# Side-chain changes in a minibinder against 3-oxoacyl-[acyl-carrier-protein] synthase 3

The starting design is a 63-residue, three-helix minibinder that lays its first helix against a largely helical surface of 3-oxoacyl-[acyl-carrier-protein] synthase 3 from Streptomyces. All structures and binding outcomes here are computed, with no experiment behind them.

Target sequence: MARGAGRLTGIGAYRPGGLLTSAELDTRFGHEDGYIEQITGIRTRLKADPDDTFVEMAAQAADKALAQAGVLAQDLDCVLFSSASSVGQASCRAASLTHRIGAGRAGGFDVNGGCAGFGYGLTLASGLIAAQQARQILVVAAERLSDITDPDDCATVMVFGDAAGAAVVSAAEHPGIGPAVWGTHGPGEPWMTSAPRKPGAARPYMHMDGTRVVRWFGSHMPQVAQEALGAAGLSWDDIGAFVPHQCNGRLIDAMVRRLRPPEHVAIARSIVTDGNTSSASIPLALESLLASATVRPGDKALLLGFGAGLTWCAQVVELP

Starting design: LSTGMVQYRLANLFFIVIMEEKGDNSDDAKQEKKEIRDELDKLKPDANPEQMALIREIESMAQ

Computed backbone of the complex, before any changes:
Amino acid sequence: MARGAGRLTGIGAYRPGGLLTSAELDTRFGHEDGYIEQITGIRTRLKADPDDTFVEMAAQAADKALAQAGVLAQDLDCVLFSSASSVGQASCRAASLTHRIGAGRAGGFDVNGGCAGFGYGLTLASGLIAAQQARQILVVAAERLSDITDPDDCATVMVFGDAAGAAVVSAAEHPGIGPAVWGTHGPGEPWMTSAPRKPGAARPYMHMDGTRVVRWFGSHMPQVAQEALGAAGLSWDDIGAFVPHQCNGRLIDAMVRRLRPPEHVAIARSIVTDGNTSSASIPLALESLLASATVRPGDKALLLGFGAGLTWCAQVVELP
Amino acid sequence: LSTGMVQYRLANLFFIVIMEEKGDNSDDAKQEKKEIRDELDKLKPDANPEQMALIREIESMAQ
């Protein structure tokens, strides 16, 4: 099997304690019972409180990933910090994270790959290991999408959640990260923008032309998934789990019907309780599948990250 | 329904119809296309002119 360098040795998640239920939203926005869950496939969304900063959530997820990997923070060579909801920050959040977790000798930088940012981070980590610039790398995705979501706009409030996920990527004799199939569609950049700042809002709220985004991804993501299998020299028979970005439950269902993975392939559906956590969705989904024993260490997962930019990244990984 | 809610539901239906295999005339495919058309009919009263154009596009794909 064709593979990139390195392997996943630890996965961690931090799920804030706050929840926003579809039932609450049905009442709040005047819909009949069960309506929002039916149209989104989401029962609850994770909600951060003010103390759940980007760096604090990332640190919590990182501590769990490091513990699973058996890697001390002080032995990290590099920290990659992905966020789509902190876009426009001048400061490097990776540097704050290295200090917070005791990885003060590590290099670090932020990655903005939109909702595909975790996969971009894994691809970068694999490349740095292949170039012998690092042996232990932390890849973190942390999102506070509620910061950029208008609380009066049901169509966005009902979708997004806040969370952080983390993975440790380690140099290994037997690599477990396959080649990335990734790309961009720059004409789609205006399809998700900031709306003008409302009075009293700390940041502008997001505005997304969802139909243009999903039209493009619907036409292209099935092929990207197949290309990632081919690049790894694998077929669906070799795959234990399919882990698409947790964007919308109905879209996941439609993608699965199109791809027709064999019955043994587990389909990630962490969106039902987490909501859409952007670049954190894949690491949270992986953590959930492992915690429920739906997949086992050594199983292969096909990851498919995609989002506004437009960006995408698909790859097969061996689970720790 | 607000304009945003209509748009969200239309995006879902558009993605679903794009995923349909061309020429699939199975009972399951026919039922799904009927469900798409029924859902579109429920959205028409709240659709603006741009959204009506999108509805017509999805309808043509859900034949």
């Amino acid at each position: 099997m064709a593979r990139g360098a390195g392997r996943l040795t630890g996965i961690g998640a931090y799920r804030p304690g706050g929840l926003l239920t579809s039932a609450e939203l049905d009442t709040r926005f005047g819909h009949e019972d069960g309506y929002i869950e039916q149209i989104t496939g989401i029962r609850t969304r994770l909600k951060a409180d003010p103390d759940d900063t980007f760096v604090e959530m990332a640190a919590q997820a990182a501590d769990k990933a490091l513990a699973q990997a058996g890697v001390l923070a002080q032995d990290l060579d590099c920290v990659l910090f992905s966020s789509a909801s902190s876009v426009g920050q001048a400061s490097c959040r990776a540097a704050s994270l290295t200090h917070r977790i005791g990885a003060g000798r590590a290099g670090g930088f932020d990655v903005n790959g939109g909702c595909a940012g975790f996969g971009y981070g894994l691809t970068l980590a694999s490349g740095l290991i292949a170039a012998q610039q690092a042996r232990q790398i932390l890849v973190v995705a942390a999102e506070r999408l509620s910061d950029i979501t208008d609380p009066d706009d049901c169509a966005t409030v009902m979708v997004f959640g806040d969370a952080a996920g983390a993975a440790v990527v380690s140099a290994a004799e037997h690599p477990g990260i396959g080649p990335a199939v990734w790309g961009t569609h720059g004409p789609g950049e205006p399809w998700m923008t900031s709306a003008p700042r409302k009075p009293g809002a700390a940041r502008p709220y997001m505005h997304m032309d969802g139909t243009r985004v999903v039209r493009w991804f619907g036409s292209h993501m099935p092929q990207v998934a197949q290309e990632a299998l081919g690049a790894a020299g694998l077929s669906w028979d070799d795959i234990g789990a399919f882990v698409p970005h947790q964007c919308n439950g109905r879209l996941i269902d439609a993608m699965v019907r199109r791809l027709r993975p064999p019955e043994h392939v587990a389909i990630a559906r962490s969106i039902v309780t987490d909501g859409n956590t952007s670049s954190a969705s894949i690491p949270l989904a992986l953590e959930s599948l492992l915690a429920s024993a739906t997949v086992r260490p050594g199983d292969k997962a096909l990851l498919l990250g995609f989002g506004a930019g437009l960006t995408w990244c698909a790859q097969v990984v061996e689970l720790p | 329904l607000s304009t945003g809610m209509v748009q969200y539901r239309l995006a879902n239906l558009f993605f679903i119809v794009i995923m349909e295999e061309k020429g699939d005339n199975s009972d399951d495919a026919k039922q799904e296309k009927k469900e798409i058309r029924d859902e579109l009919d429920k959205l028409k009263p709240d659709a603006n002119p741009e959204q009506m154009a999108l509805i017509r596009e999805i309808e043509s794909m859900a034949q």

Along binder helix 1, M5 and Y8 meet the patch around target M158, R9 hydrogen-bonds to target Y35, and Y8 and N12 hydrogen-bond to target N248. Farther along, binder F15 and M19 sit between the helices bearing target G218 and A254. Binder E21, E32, E39 and E57 form salt bridges with target R260, R257, R250 and R215, respectively.

Each design is made from, and compared with, the best so far, called the incumbent. Residues belong to the binder unless marked as the target's.

## E21K

How does the E21K design fare against the target compared with the incumbent?

Prediction: It fares about equally. Lysine replaces this loop's salt bridge to target R260 with a pairing of like charges. The tolerance suggests that the bridge contributes little here. The starting design remains the incumbent.

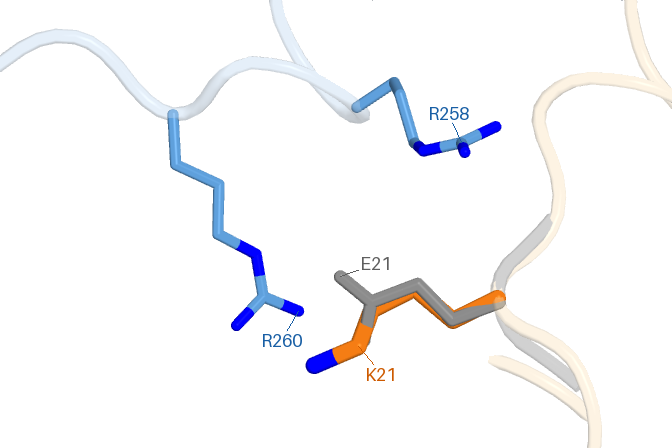
E21K, with the old side chain gray, the new one orange, and target R258 and R260 blue. Dashes in these pictures mark polar contacts in a single prediction; the text goes by what most predictions agree on, which may be fewer bonds.

## I18V

Statement: I18V would impair predicted recognition of the target. True?

Prediction: True, recognition would be impaired. In helix 1, isoleucine rests against target R215 and G218. The shorter valine touches target G218 and S219 but loses target R215, so reach toward the arginine probably matters. I18 stays.

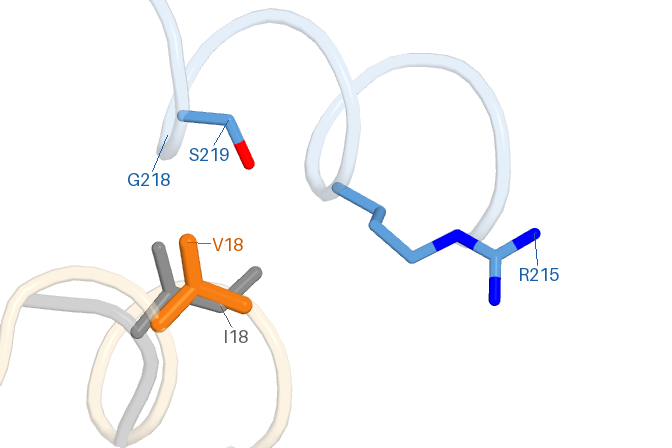
I18V beside target R215, G218 and S219.

## F15L and E57Y

True or false: F15L with E57Y strengthens modelled binding.

Prediction: False; binding is expected to get far weaker. At position 15, leucine keeps target V214, L251 and A254 and adds target R250, but loses target G218. In helix 3, tyrosine only grazes target R215, where glutamate made a salt bridge. Y8 also loses its hydrogen bond to target N248. Either change could be responsible, and neither is kept.

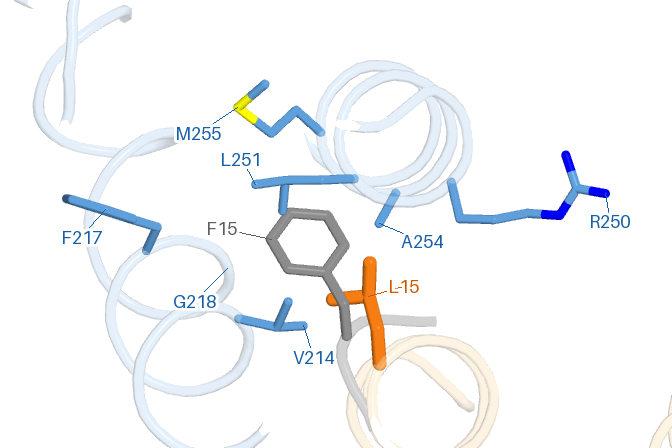
F15L among target residues including V214, G218, R250, L251 and A254.

## E20I

Would the E20I design be expected to bind less well than the incumbent?

Prediction: No, it would bind better. Neither side chain at this loop position touches the target consistently. Elsewhere, however, I16 gains contact with target R250, and D24 forms a salt bridge with target R260. The benefit may therefore be indirect, through how the loop settles. E20I is carried forward.

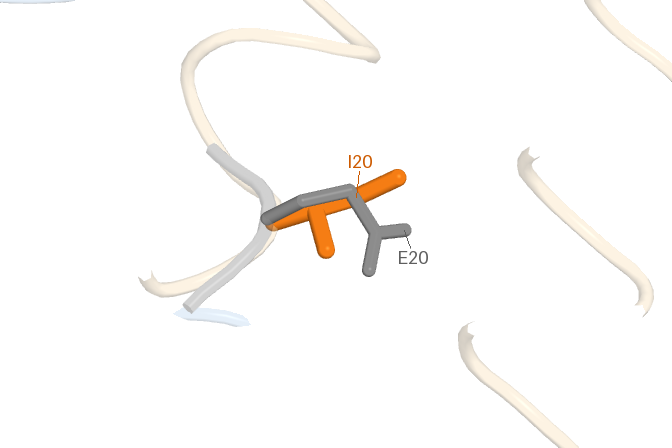
E20I, with no target residue near enough to be drawn.

## A11H

What happens to predicted binding when the binder carries A11H?

Prediction: Binding probably deteriorates sharply. Alanine on helix 1 sits against target T211, whereas the histidine design cannot be placed reliably on the target. A bulky ring may not fit so near the target helix, though there are no dependable new contacts to confirm this. A11 stays.

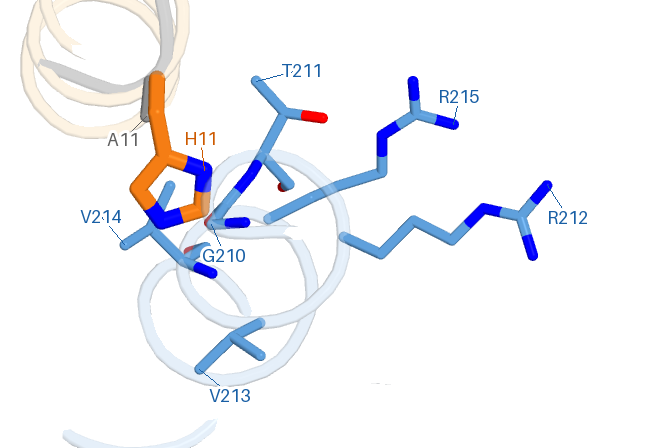
A11H laid onto the incumbent's pose, near target residues including G210, T211 and V214.

## I18L

How does the I18L design compare with the incumbent?

Prediction: It fares about equally. Leucine preserves the contacts with target R215 and G218 and the backbone hydrogen bond to target R258. Unlike valine, it seems long enough to do isoleucine's job. With no clear gain, the incumbent stands.

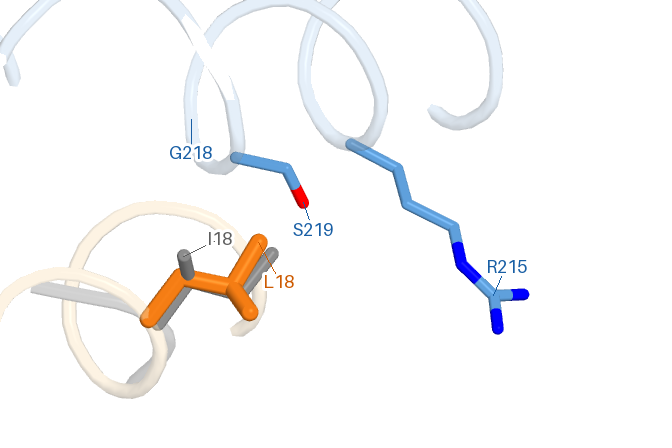
I18L beside target R215, G218 and S219.

## L1M

Statement: L1M would impair modelled recognition of the target. True?

Prediction: Not true; recognition stays steady. The terminal leucine only brushes target H31 and Y35, and methionine only brushes the latter. So light a contact probably gives neither hydrophobic side chain an advantage. L1 stays.

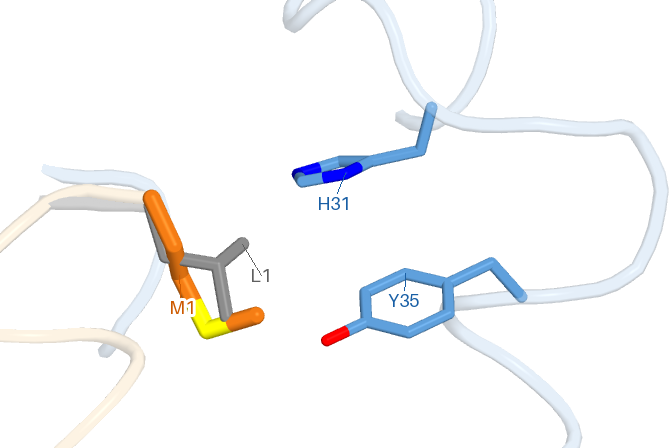
L1M near target H31 and Y35.

## F15V and E21K

True or false: F15V with E21K strengthens predicted binding.

Prediction: False; computed binding gets much weaker. Valine retains target V214 and L251 but falls short of target G218 and A254. K21 gives up the salt bridges that E21 now makes with target R258 and R260, and Y8 again loses its hydrogen bond to target N248.

E21K alone is tolerated in the starting design, which points toward the missing aromatic ring as the cause. However, E21 is more engaged in this incumbent, so the blame may be shared. Neither change is kept.

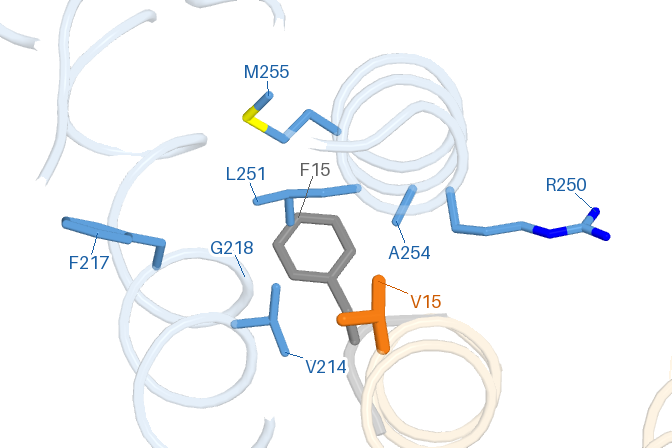
F15V among target residues including V214, G218, L251 and A254.

## N12T

Would the N12T design be predicted to bind less well than the incumbent?

Prediction: No, it would bind better. On helix 1, threonine loses asparagine's hydrogen bond to the backbone of target I39 but keeps the bond to target N248. It still touches target L251 and adds target R250. Its hydroxyl and methyl groups plausibly suit a site that offers both a polar partner and nonpolar surface. N12T is carried forward.

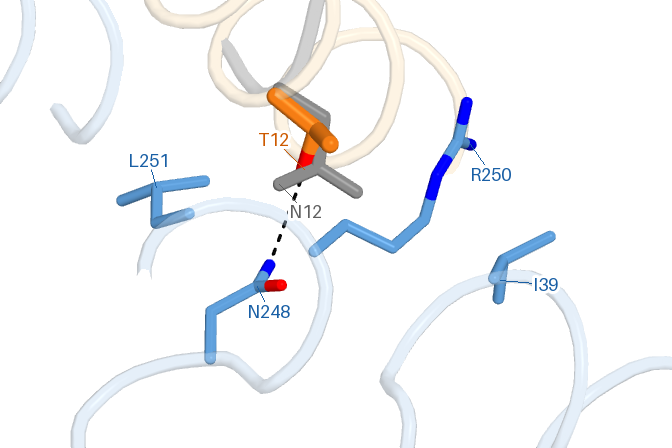
N12T with target I39, N248, R250 and L251.

## F14L and E32L

What happens to modelled binding when the binder carries F14L and E32L?

Prediction: Binding probably improves. On helix 1, L14 lies against target R215, as phenylalanine did. On helix 2, L32 trades a salt bridge with target R257 for packing against it, while D24 and D28 gain salt bridges to that arginine. This may satisfy both its hydrocarbon stem and its charged tip, but neither change can be credited alone. Both are carried forward.

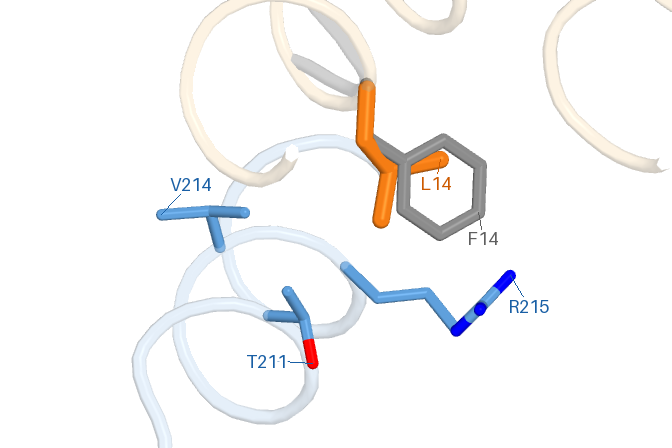
F14L beside target T211, V214 and R215.

## A11S

How does the A11S design fare compared with the incumbent?

Prediction: About equally. Where alanine simply rests on target T211, serine hydrogen-bonds to that residue, including its backbone, while Q7 loses its packing there. The new bonds may only repay the cost of removing water from the hydroxyl. A11 stays.

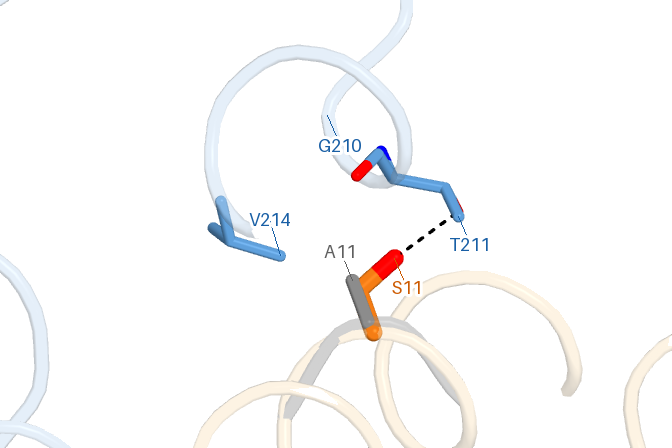
A11S with target G210, T211 and V214.

## A29G

Statement: A29G would impair predicted recognition. True?

Prediction: Not true; recognition holds steady. Alanine and glycine alike only skim target R257 from helix 2, so the methyl group seems to add little to the interface. The change is not kept.

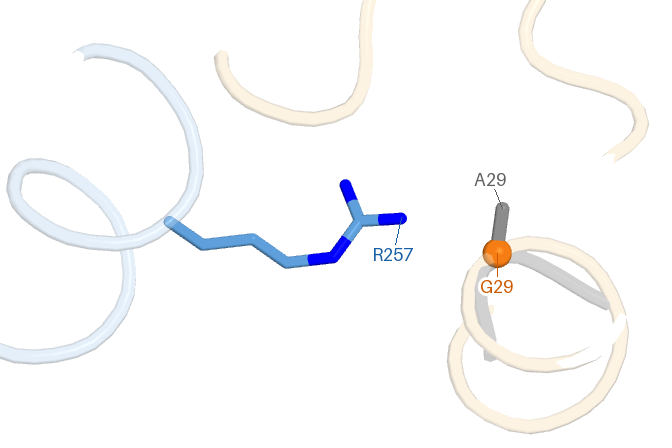
A29G near target R257.

## T12N and E21N

True or false: T12N with E21N strengthens computed binding.

Prediction: False; binding is expected to weaken. N12 regains the hydrogen bond to the backbone of target I39 but loses contact with target R250. Neutral N21 touches and hydrogen-bonds to target R258, without glutamate's salt bridges to target R258 and R260. Undoing the favorable N12T probably contributes, though the two effects are not separated here. The incumbent stands.

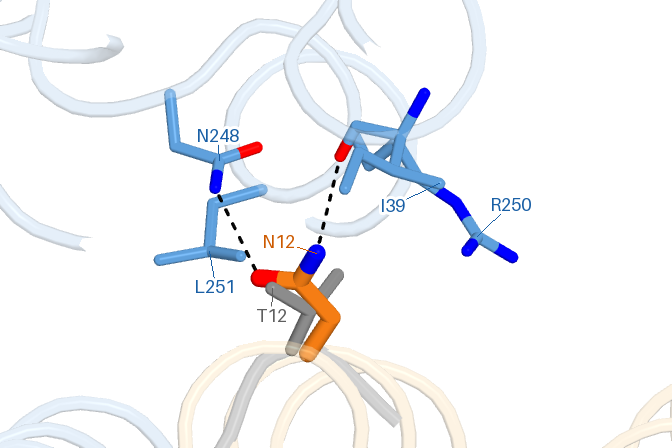
T12N with target I39, N248, R250 and L251.

## A29T and E35D

Would the design with A29T and E35D be expected to bind less well than the incumbent?

Prediction: No, about as well. Threonine turns alanine's glancing contact with target R257 into a hydrogen bond, but D28 loses its salt bridge there and I16 loses contact with target A254. The gain and losses may cancel. Position 35, also on helix 2, makes no lasting contact with the target as either acid. Neither change is kept.

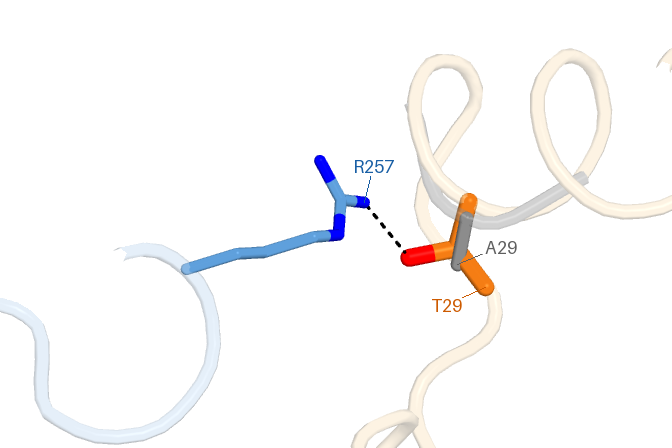
A29T near target R257.

## A11V

What happens to predicted binding when the binder carries A11V?

Prediction: Binding probably stays level. Valine extends alanine's contact with target T211 to target G210 and V214. Meanwhile, Q7 no longer rests against target T211, nor L14 against target R215, which may offset the added packing. A11 stays.

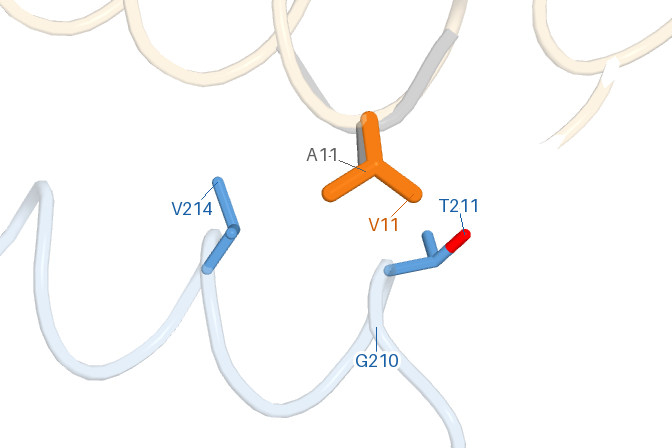
A11V with target G210, T211 and V214.

## The design with N12T, F14L, E20I and E32L

The best design overall carries these four changes. It is predicted to bind far better than the start, and its interface is modelled with confidence.

Final design: LSTGMVQYRLATLLFIVIMIEKGDNSDDAKQLKKEIRDELDKLKPDANPEQMALIREIESMAQ

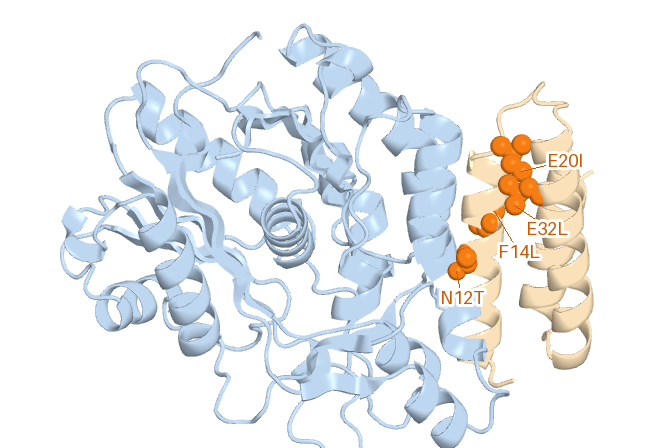
The final complex, with the target pale blue, the binder pale orange, and side chains that differ from the start as orange spheres.

## What this target wants from a binder

The predictions favor an interface carried by binder helix 1. Position 11 suits a small side chain: alanine, serine or valine. Position 12 prefers threonine to asparagine, apparently because it bonds to target N248 while also touching target R250. Position 15 appears to need phenylalanine's span, although its replacements come only alongside other changes. Position 18 suits isoleucine or leucine. M5, Y8, R9 and M19 also line the interface, but alternatives there are untested.

Around this core, the favored design meets the target's arginines with acidic E21, D24, D28, E39 and E57, and with nonpolar side chains, including L14 and L32, which help as a pair. Isoleucine at position 20 helps without engaging the target directly.

The predictions argue against histidine at 11, valine at 18 and, less certainly, smaller side chains at 15. They also show no clear reward for an extra hydrogen bond that comes at the expense of a neighbor's contact.